The target is a tail assembly chaperone, or possibly one domain of it.

Target sequence: MSTPHRITSASDPKNKVAIEFTSEDENGVESVHTFTVRKWHYRSKAVVRAAQKWIKEQKALVGKPEDEGGREDPPTELELMVYSIRQLVGNEMADLVDDLSIGEQFEIWQTWNGNAPVTEGES

Starting nanobody, numbered sequentially rather than by an antibody scheme: QVKLEESGGGLVQAGGSLRLSCAASGRTDRIHSMGWFRQTPGKERELVAAITLSSGRTHYADSVKGRFTISRDNAKSTVYLQMNSLKPEDTAVYYCAAKRRRENRFYWGPGTQVTVSS

All structures and outcomes below come from computation, and no affinity was measured.

## Mutant 1: R101Y

R101Y rendered the binder more potent at binding the target, according to the prediction. The binder's R101, in CDR3, had formed a salt bridge with target D99, whereas the tyrosine made no consistent contact. Elsewhere, binder Q1 came to rest against target E66, and binder K99 against target D98.

Giving up a salt bridge on such an acidic surface sounds costly, but exposed ion pairs compete with water and often contribute little. The benefit may have been indirect, through the way the rest of the binder settled. R101Y became the reference.

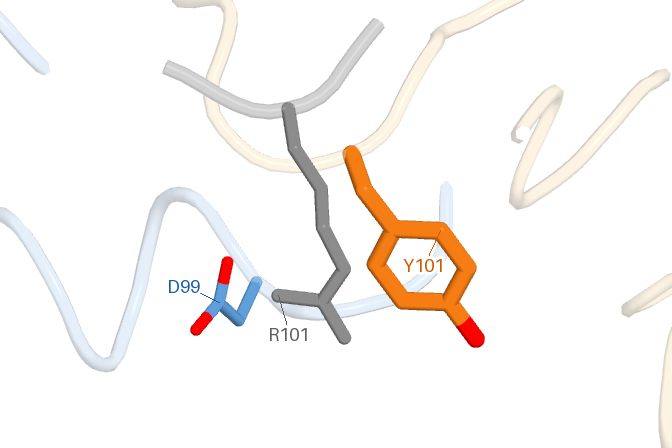
R101Y beside target D99, with the old side chain in gray, the new one in orange and target residues in blue. Throughout, dashed lines are the polar contacts of just the one model drawn; the text follows the consensus of the predictions, so the two can differ.

## Mutant 2: M34L

For M34L, predicted affinity was lower than the reference's. Methionine and leucine at this CDR1 position both only grazed target I102, yet the binder shifted on the target. Binder R45 and R57 gained salt bridges with target D73 and E107, and binder H59 gained a hydrogen bond to the backbone of target G103.

In exchange, binder Q1 left target E66, binder F37 left target F106, and binder H32 lost its hydrogen bond to the backbone of target D99. Position 34 usually points into a nanobody's core, so a branched side chain may have disturbed the support under CDR1. The substitution was dropped.

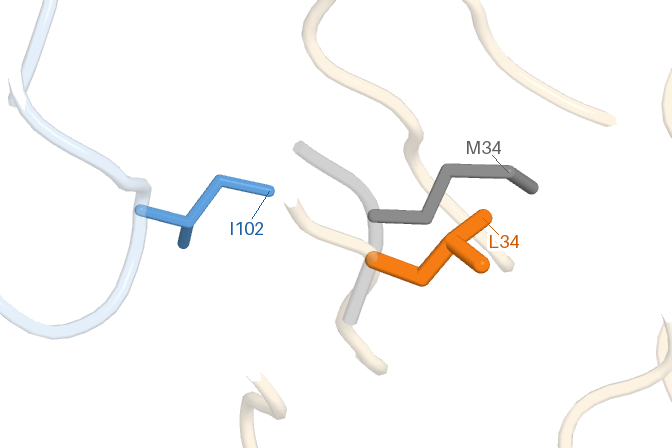
M34L and target I102.

## Mutant 3: S33Y

The prediction for S33Y was a large setback. The binder's S33, in CDR1, had nestled against target S101 and I102 and hydrogen-bonded to the I102 backbone. With tyrosine, the complex could not be modelled reliably. Serine can bring a hydroxyl right up to a main chain, and an aromatic ring probably had no room there. Serine stayed.

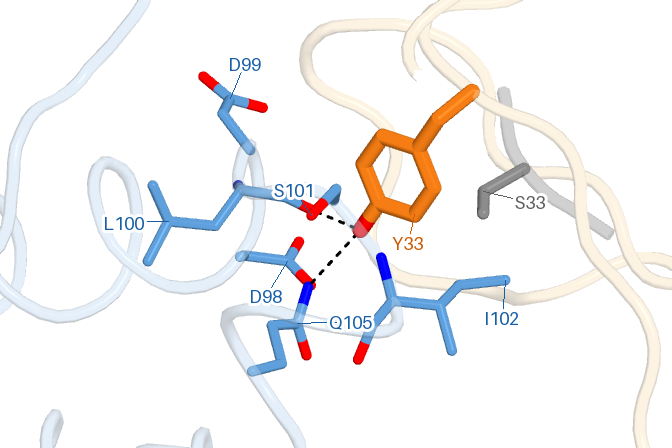
S33Y with target D98, D99, L100, S101, I102 and Q105.

## Mutant 4: A50M

A50M made the binder far less potent in the prediction. The methyl group of binder A50, in CDR2, had sat against target I102, and the mutant gave no trustworthy binding arrangement. Methionine suits an isoleucine partner chemically, so the likely problem was its length in a space that alanine already filled. It was not kept.

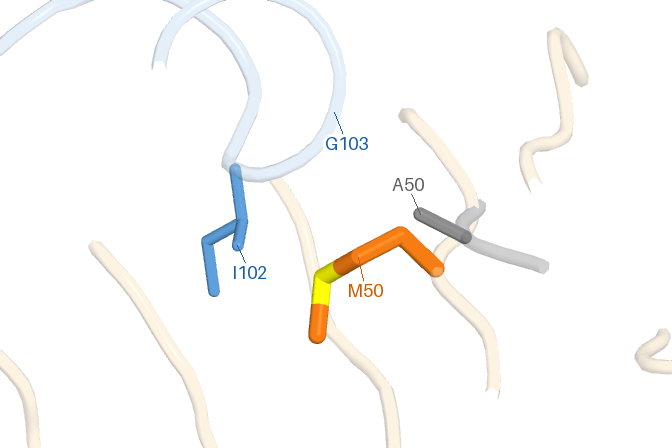
A50M with target I102 and G103.

## Mutant 5: F106K

With F106K, expected affinity fell far below the reference's. The binder's F106, in CDR3, had lain against target L78, E79 and I102, with a backbone hydrogen bond to E79. The lysine mutant could not be placed on the target with confidence.

Lysine might seem a good partner for the glutamate. However, the ring had also covered a leucine and an isoleucine, and a thin, charged chain was probably a poor substitute against them. The reference remained R101Y.

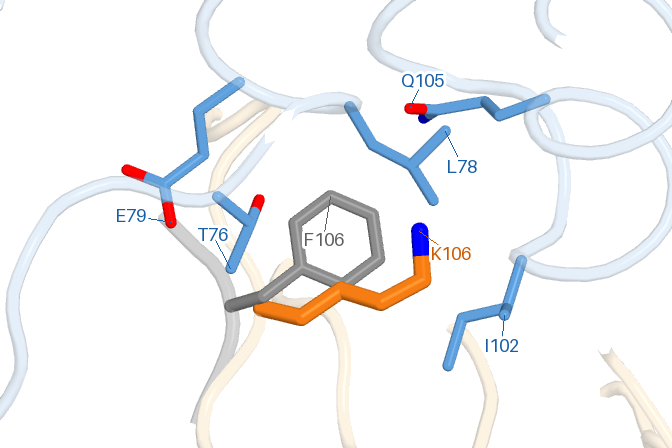
F106K, overlaid on the earlier design's pose, with target T76, L78, E79, I102 and Q105.

## Mutant 6: H32N

H32N came out as a predicted improvement. Histidine and asparagine at this CDR1 position both hydrogen-bonded to the backbone of target D99. Meanwhile, binder N104 gained a hydrogen bond from its backbone to target D98, and binder K99 stopped leaning on that same residue.

The smaller amide may have preserved the local bond while letting CDR3 sit more favorably, though the contacts did not establish this. The reference became R101Y+H32N.

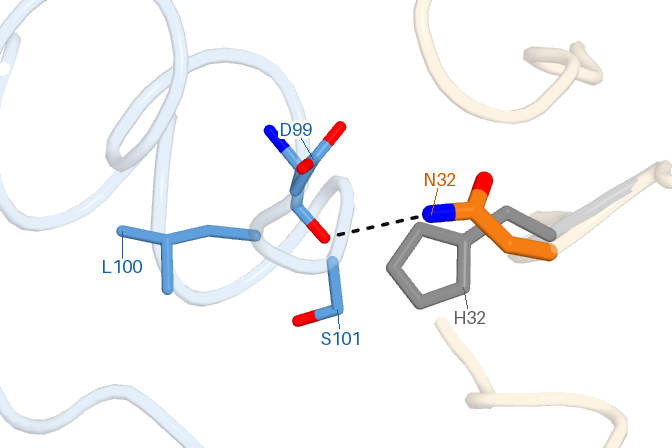
H32N with target D99, L100 and S101.

## Mutant 7: F106W

F106W was predicted to leave the binder much less potent. In the current reference, the binder's phenylalanine touched target T76, L78, E79 and I102. Tryptophan kept all but T76, preserved the backbone hydrogen bond to E79 and reached target Q105.

Binder K99 regained its contact with target D98, but binder H59, in CDR2, lost both its hydrogen bond and its packing with target E107. The larger ring may have tilted the binder enough to loosen that part of the interface. Aromatic character alone was evidently not enough, and phenylalanine stayed.

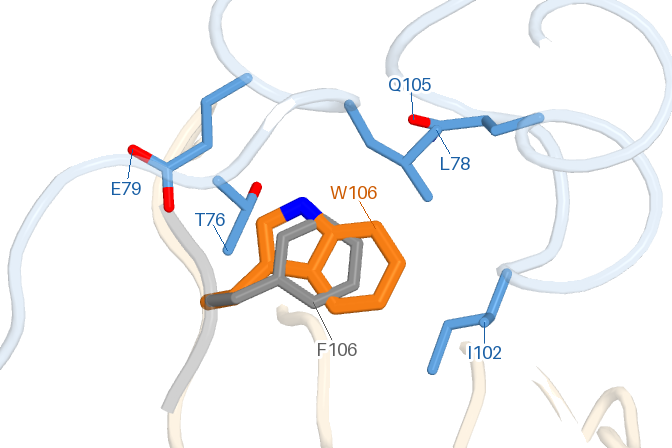
F106W with target T76, L78, E79, I102 and Q105.

## Mutant 8: N104Y

Modelled affinity for N104Y was far lower than for the reference. The binder's N104, in CDR3, had fitted against target E79 and V82, hydrogen-bonded to the E79 backbone, and used its own backbone to bond with target D98. Tyrosine only rested against D98.

Other contacts went too: binder Q1 with target E66, and both the N32 hydrogen bond and the Y101 packing that the binder by then made with target D99. The compact asparagine seems to have tied together two helical stretches of the target in a way the ring could not. N104Y was discarded.

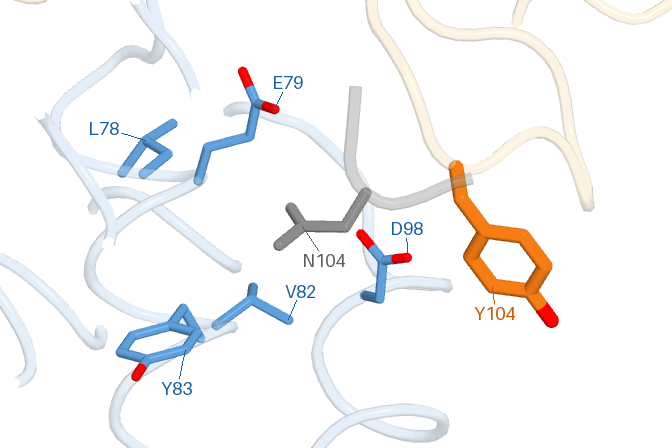
N104Y with target L78, E79, V82, Y83 and D98.

## Mutant 9: A50Y

A50Y amounted to a major predicted setback. The binder's alanine had contacted target I102, and tyrosine yielded no dependable model of the complex. A rigid ring did no better than flexible methionine, which again suggested a lack of space. The reference was unchanged.

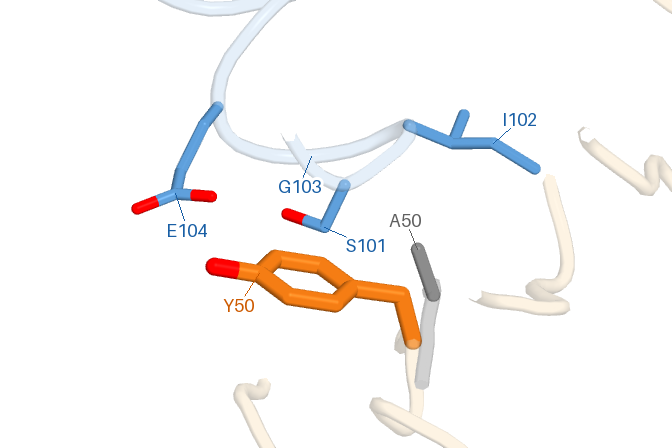
A50Y with target S101, I102, G103 and E104.

## Mutant 10: A50L

A50L rendered the binder far less potent, as computed. Once again, the alanine's contact with target I102 gave way to a complex whose arrangement was uncertain. Leucine is purely hydrophobic and would normally pair well with isoleucine, so size was the simplest explanation for all three replacements. Alanine was retained.

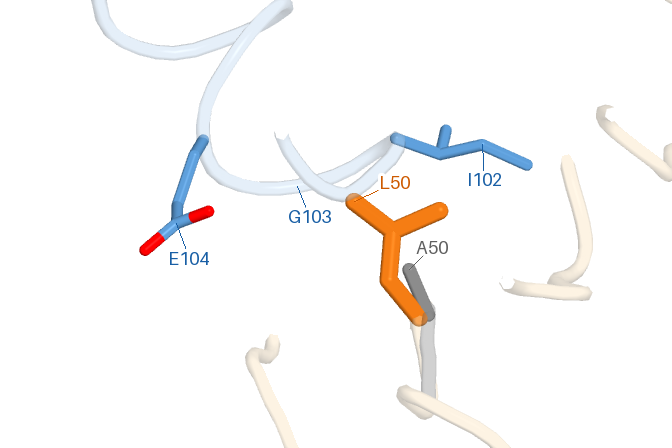
A50L, overlaid on the earlier design's pose, with target I102, G103 and E104.

## Mutant 11: M34W

For M34W, predicted affinity dropped well below the reference's. Like methionine, tryptophan had only marginal contact with target I102. Binder T52 moved against target S101 and hydrogen-bonded to it, but binder Q1 lost target E66, and binder N32 and Y101 lost their contacts with target D99.

Both replacements of M34 thus broke the hydrogen bond from nearby position 32. That fitted an indirect role in holding CDR1 in shape, and methionine was kept.

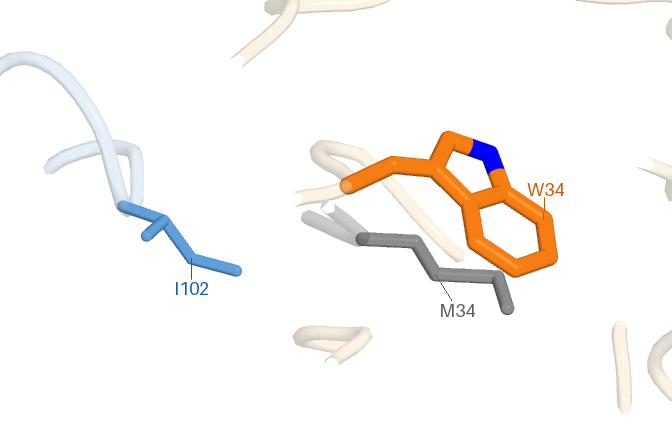
M34W and target I102.

## Mutant 12: F106K

F106K, this time on the R101Y+H32N background, was a large setback in the prediction. A complex could now be modelled, and of the phenylalanine's partners, target T76, L78, E79 and I102, lysine kept only L78. The backbone hydrogen bond to E79 disappeared.

Binder R102 also came away from target D99. Binder R105 lost its hydrogen bond to the backbone of target G70, along with a presumably unfavorable closeness to target R71. Together with the tryptophan result, this suggested that a ring of phenylalanine's size anchored the surrounding CDR3. The reference stood.

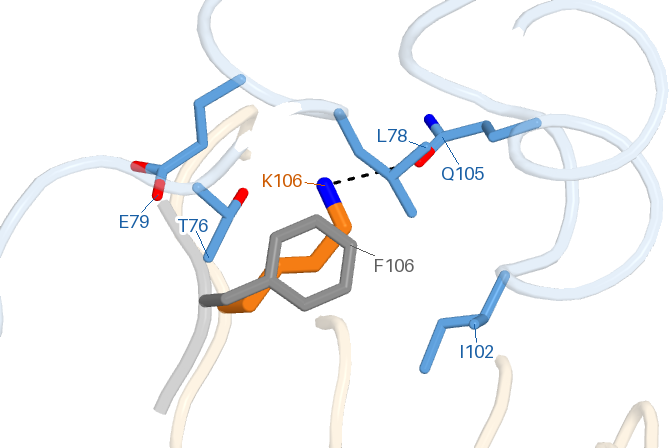
F106K with target T76, L78, E79, I102 and Q105.

## Mutant 13: S33V

S33V made the binder much less potent by prediction. The serine had fitted against target S101 and I102 and bonded to the I102 backbone, while the valine mutant found no convincing position on the target. Valine is only modestly larger, but it is branched and has no hydroxyl. As with tyrosine, crowding, loss of the hydrogen bond or both could have been responsible. It was not carried forward.

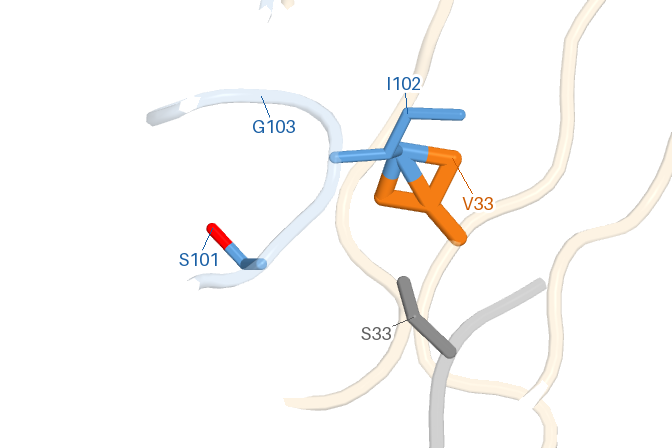
S33V with target S101, I102 and G103.

## Mutant 14: T52A

With T52A, expected affinity rose above the reference's. Threonine and alanine at this CDR2 position both just brushed target S101. The only new contact was a hydrogen bond from binder K99 to the backbone of target L100. Trimming the side chain may have allowed a closer approach, but the local contacts did not explain the gain. The reference became R101Y+H32N+T52A.

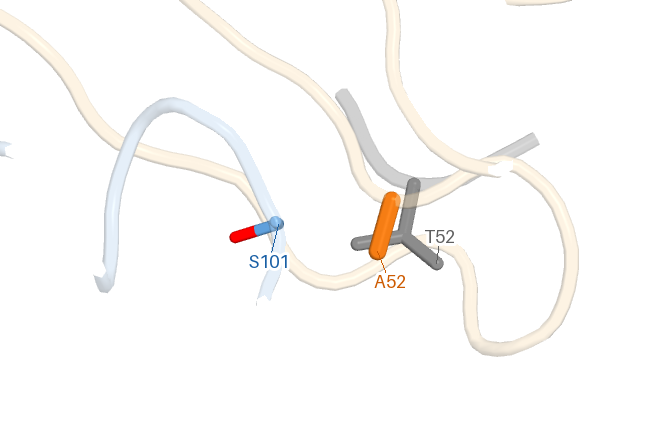
T52A and target S101.

## Mutant 15: N32H

N32H, which restored the original residue, was a predicted setback. Asparagine had hydrogen-bonded to the backbone of target D99, whereas histidine now merely lay against that residue. Binder K99 went back to resting on target D98 and lost its bond to the target L100 backbone. Asparagine was therefore favored on two backgrounds, perhaps because its smaller side chain fitted this edge better, and it stayed.

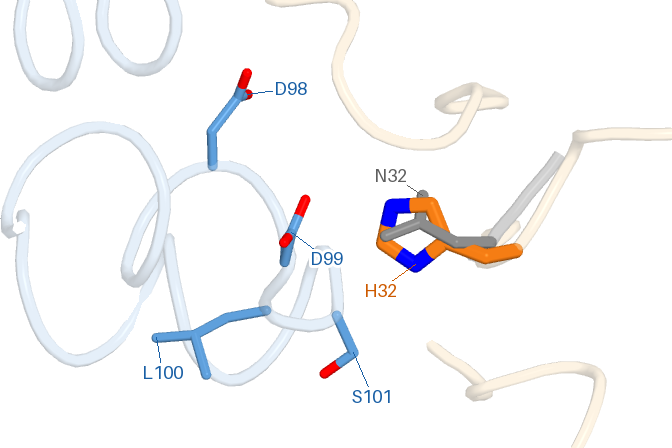
N32H with target D98, D99, L100 and S101.

## The final design and what the predictions favor

The best design overall was R101Y+H32N+T52A. Its interface was modelled with confidence, and its predicted binding was far better than that of the starting nanobody.

Final sequence: QVKLEESGGGLVQAGGSLRLSCAASGRTDRINSMGWFRQTPGKERELVAAIALSSGRTHYADSVKGRFTISRDNAKSTVYLQMNSLKPEDTAVYYCAAKRYRENRFYWGPGTQVTVSS

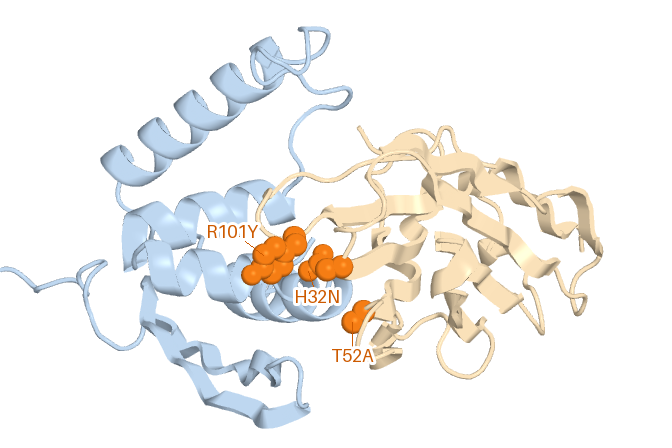
The final complex, with the target in pale blue, the binder in pale orange and the side chains that differ from the start as orange spheres.

The predictions favored a close fit around target I102, which was contacted by binder S33, F37, A50, K99 and F106. That meant a small hydroxyl-bearing residue at binder position 33, alanine at 50, and phenylalanine at 106 to span target T76, L78, E79 and I102. Compact asparagines at binder positions 32 and 104 supplied hydrogen bonds to the backbone of target D99 and E79. Alanine was preferred to threonine at 52, and methionine did best at 34.

Around this center, binder R27, R57, K99 and R102 formed salt bridges with target E66, E104, D98 and the D95/D99 pair, respectively, and binder H59 hydrogen-bonded to target E107. Those binder positions were never varied, so their individual worth remained unknown. Positive charge was not favored everywhere, since tyrosine outdid arginine at binder position 101.

On the binder, the predictions argued against added bulk at 33, 50 and 104, against lysine or a larger ring at 106, and against replacing M34 merely because it had little contact with the target.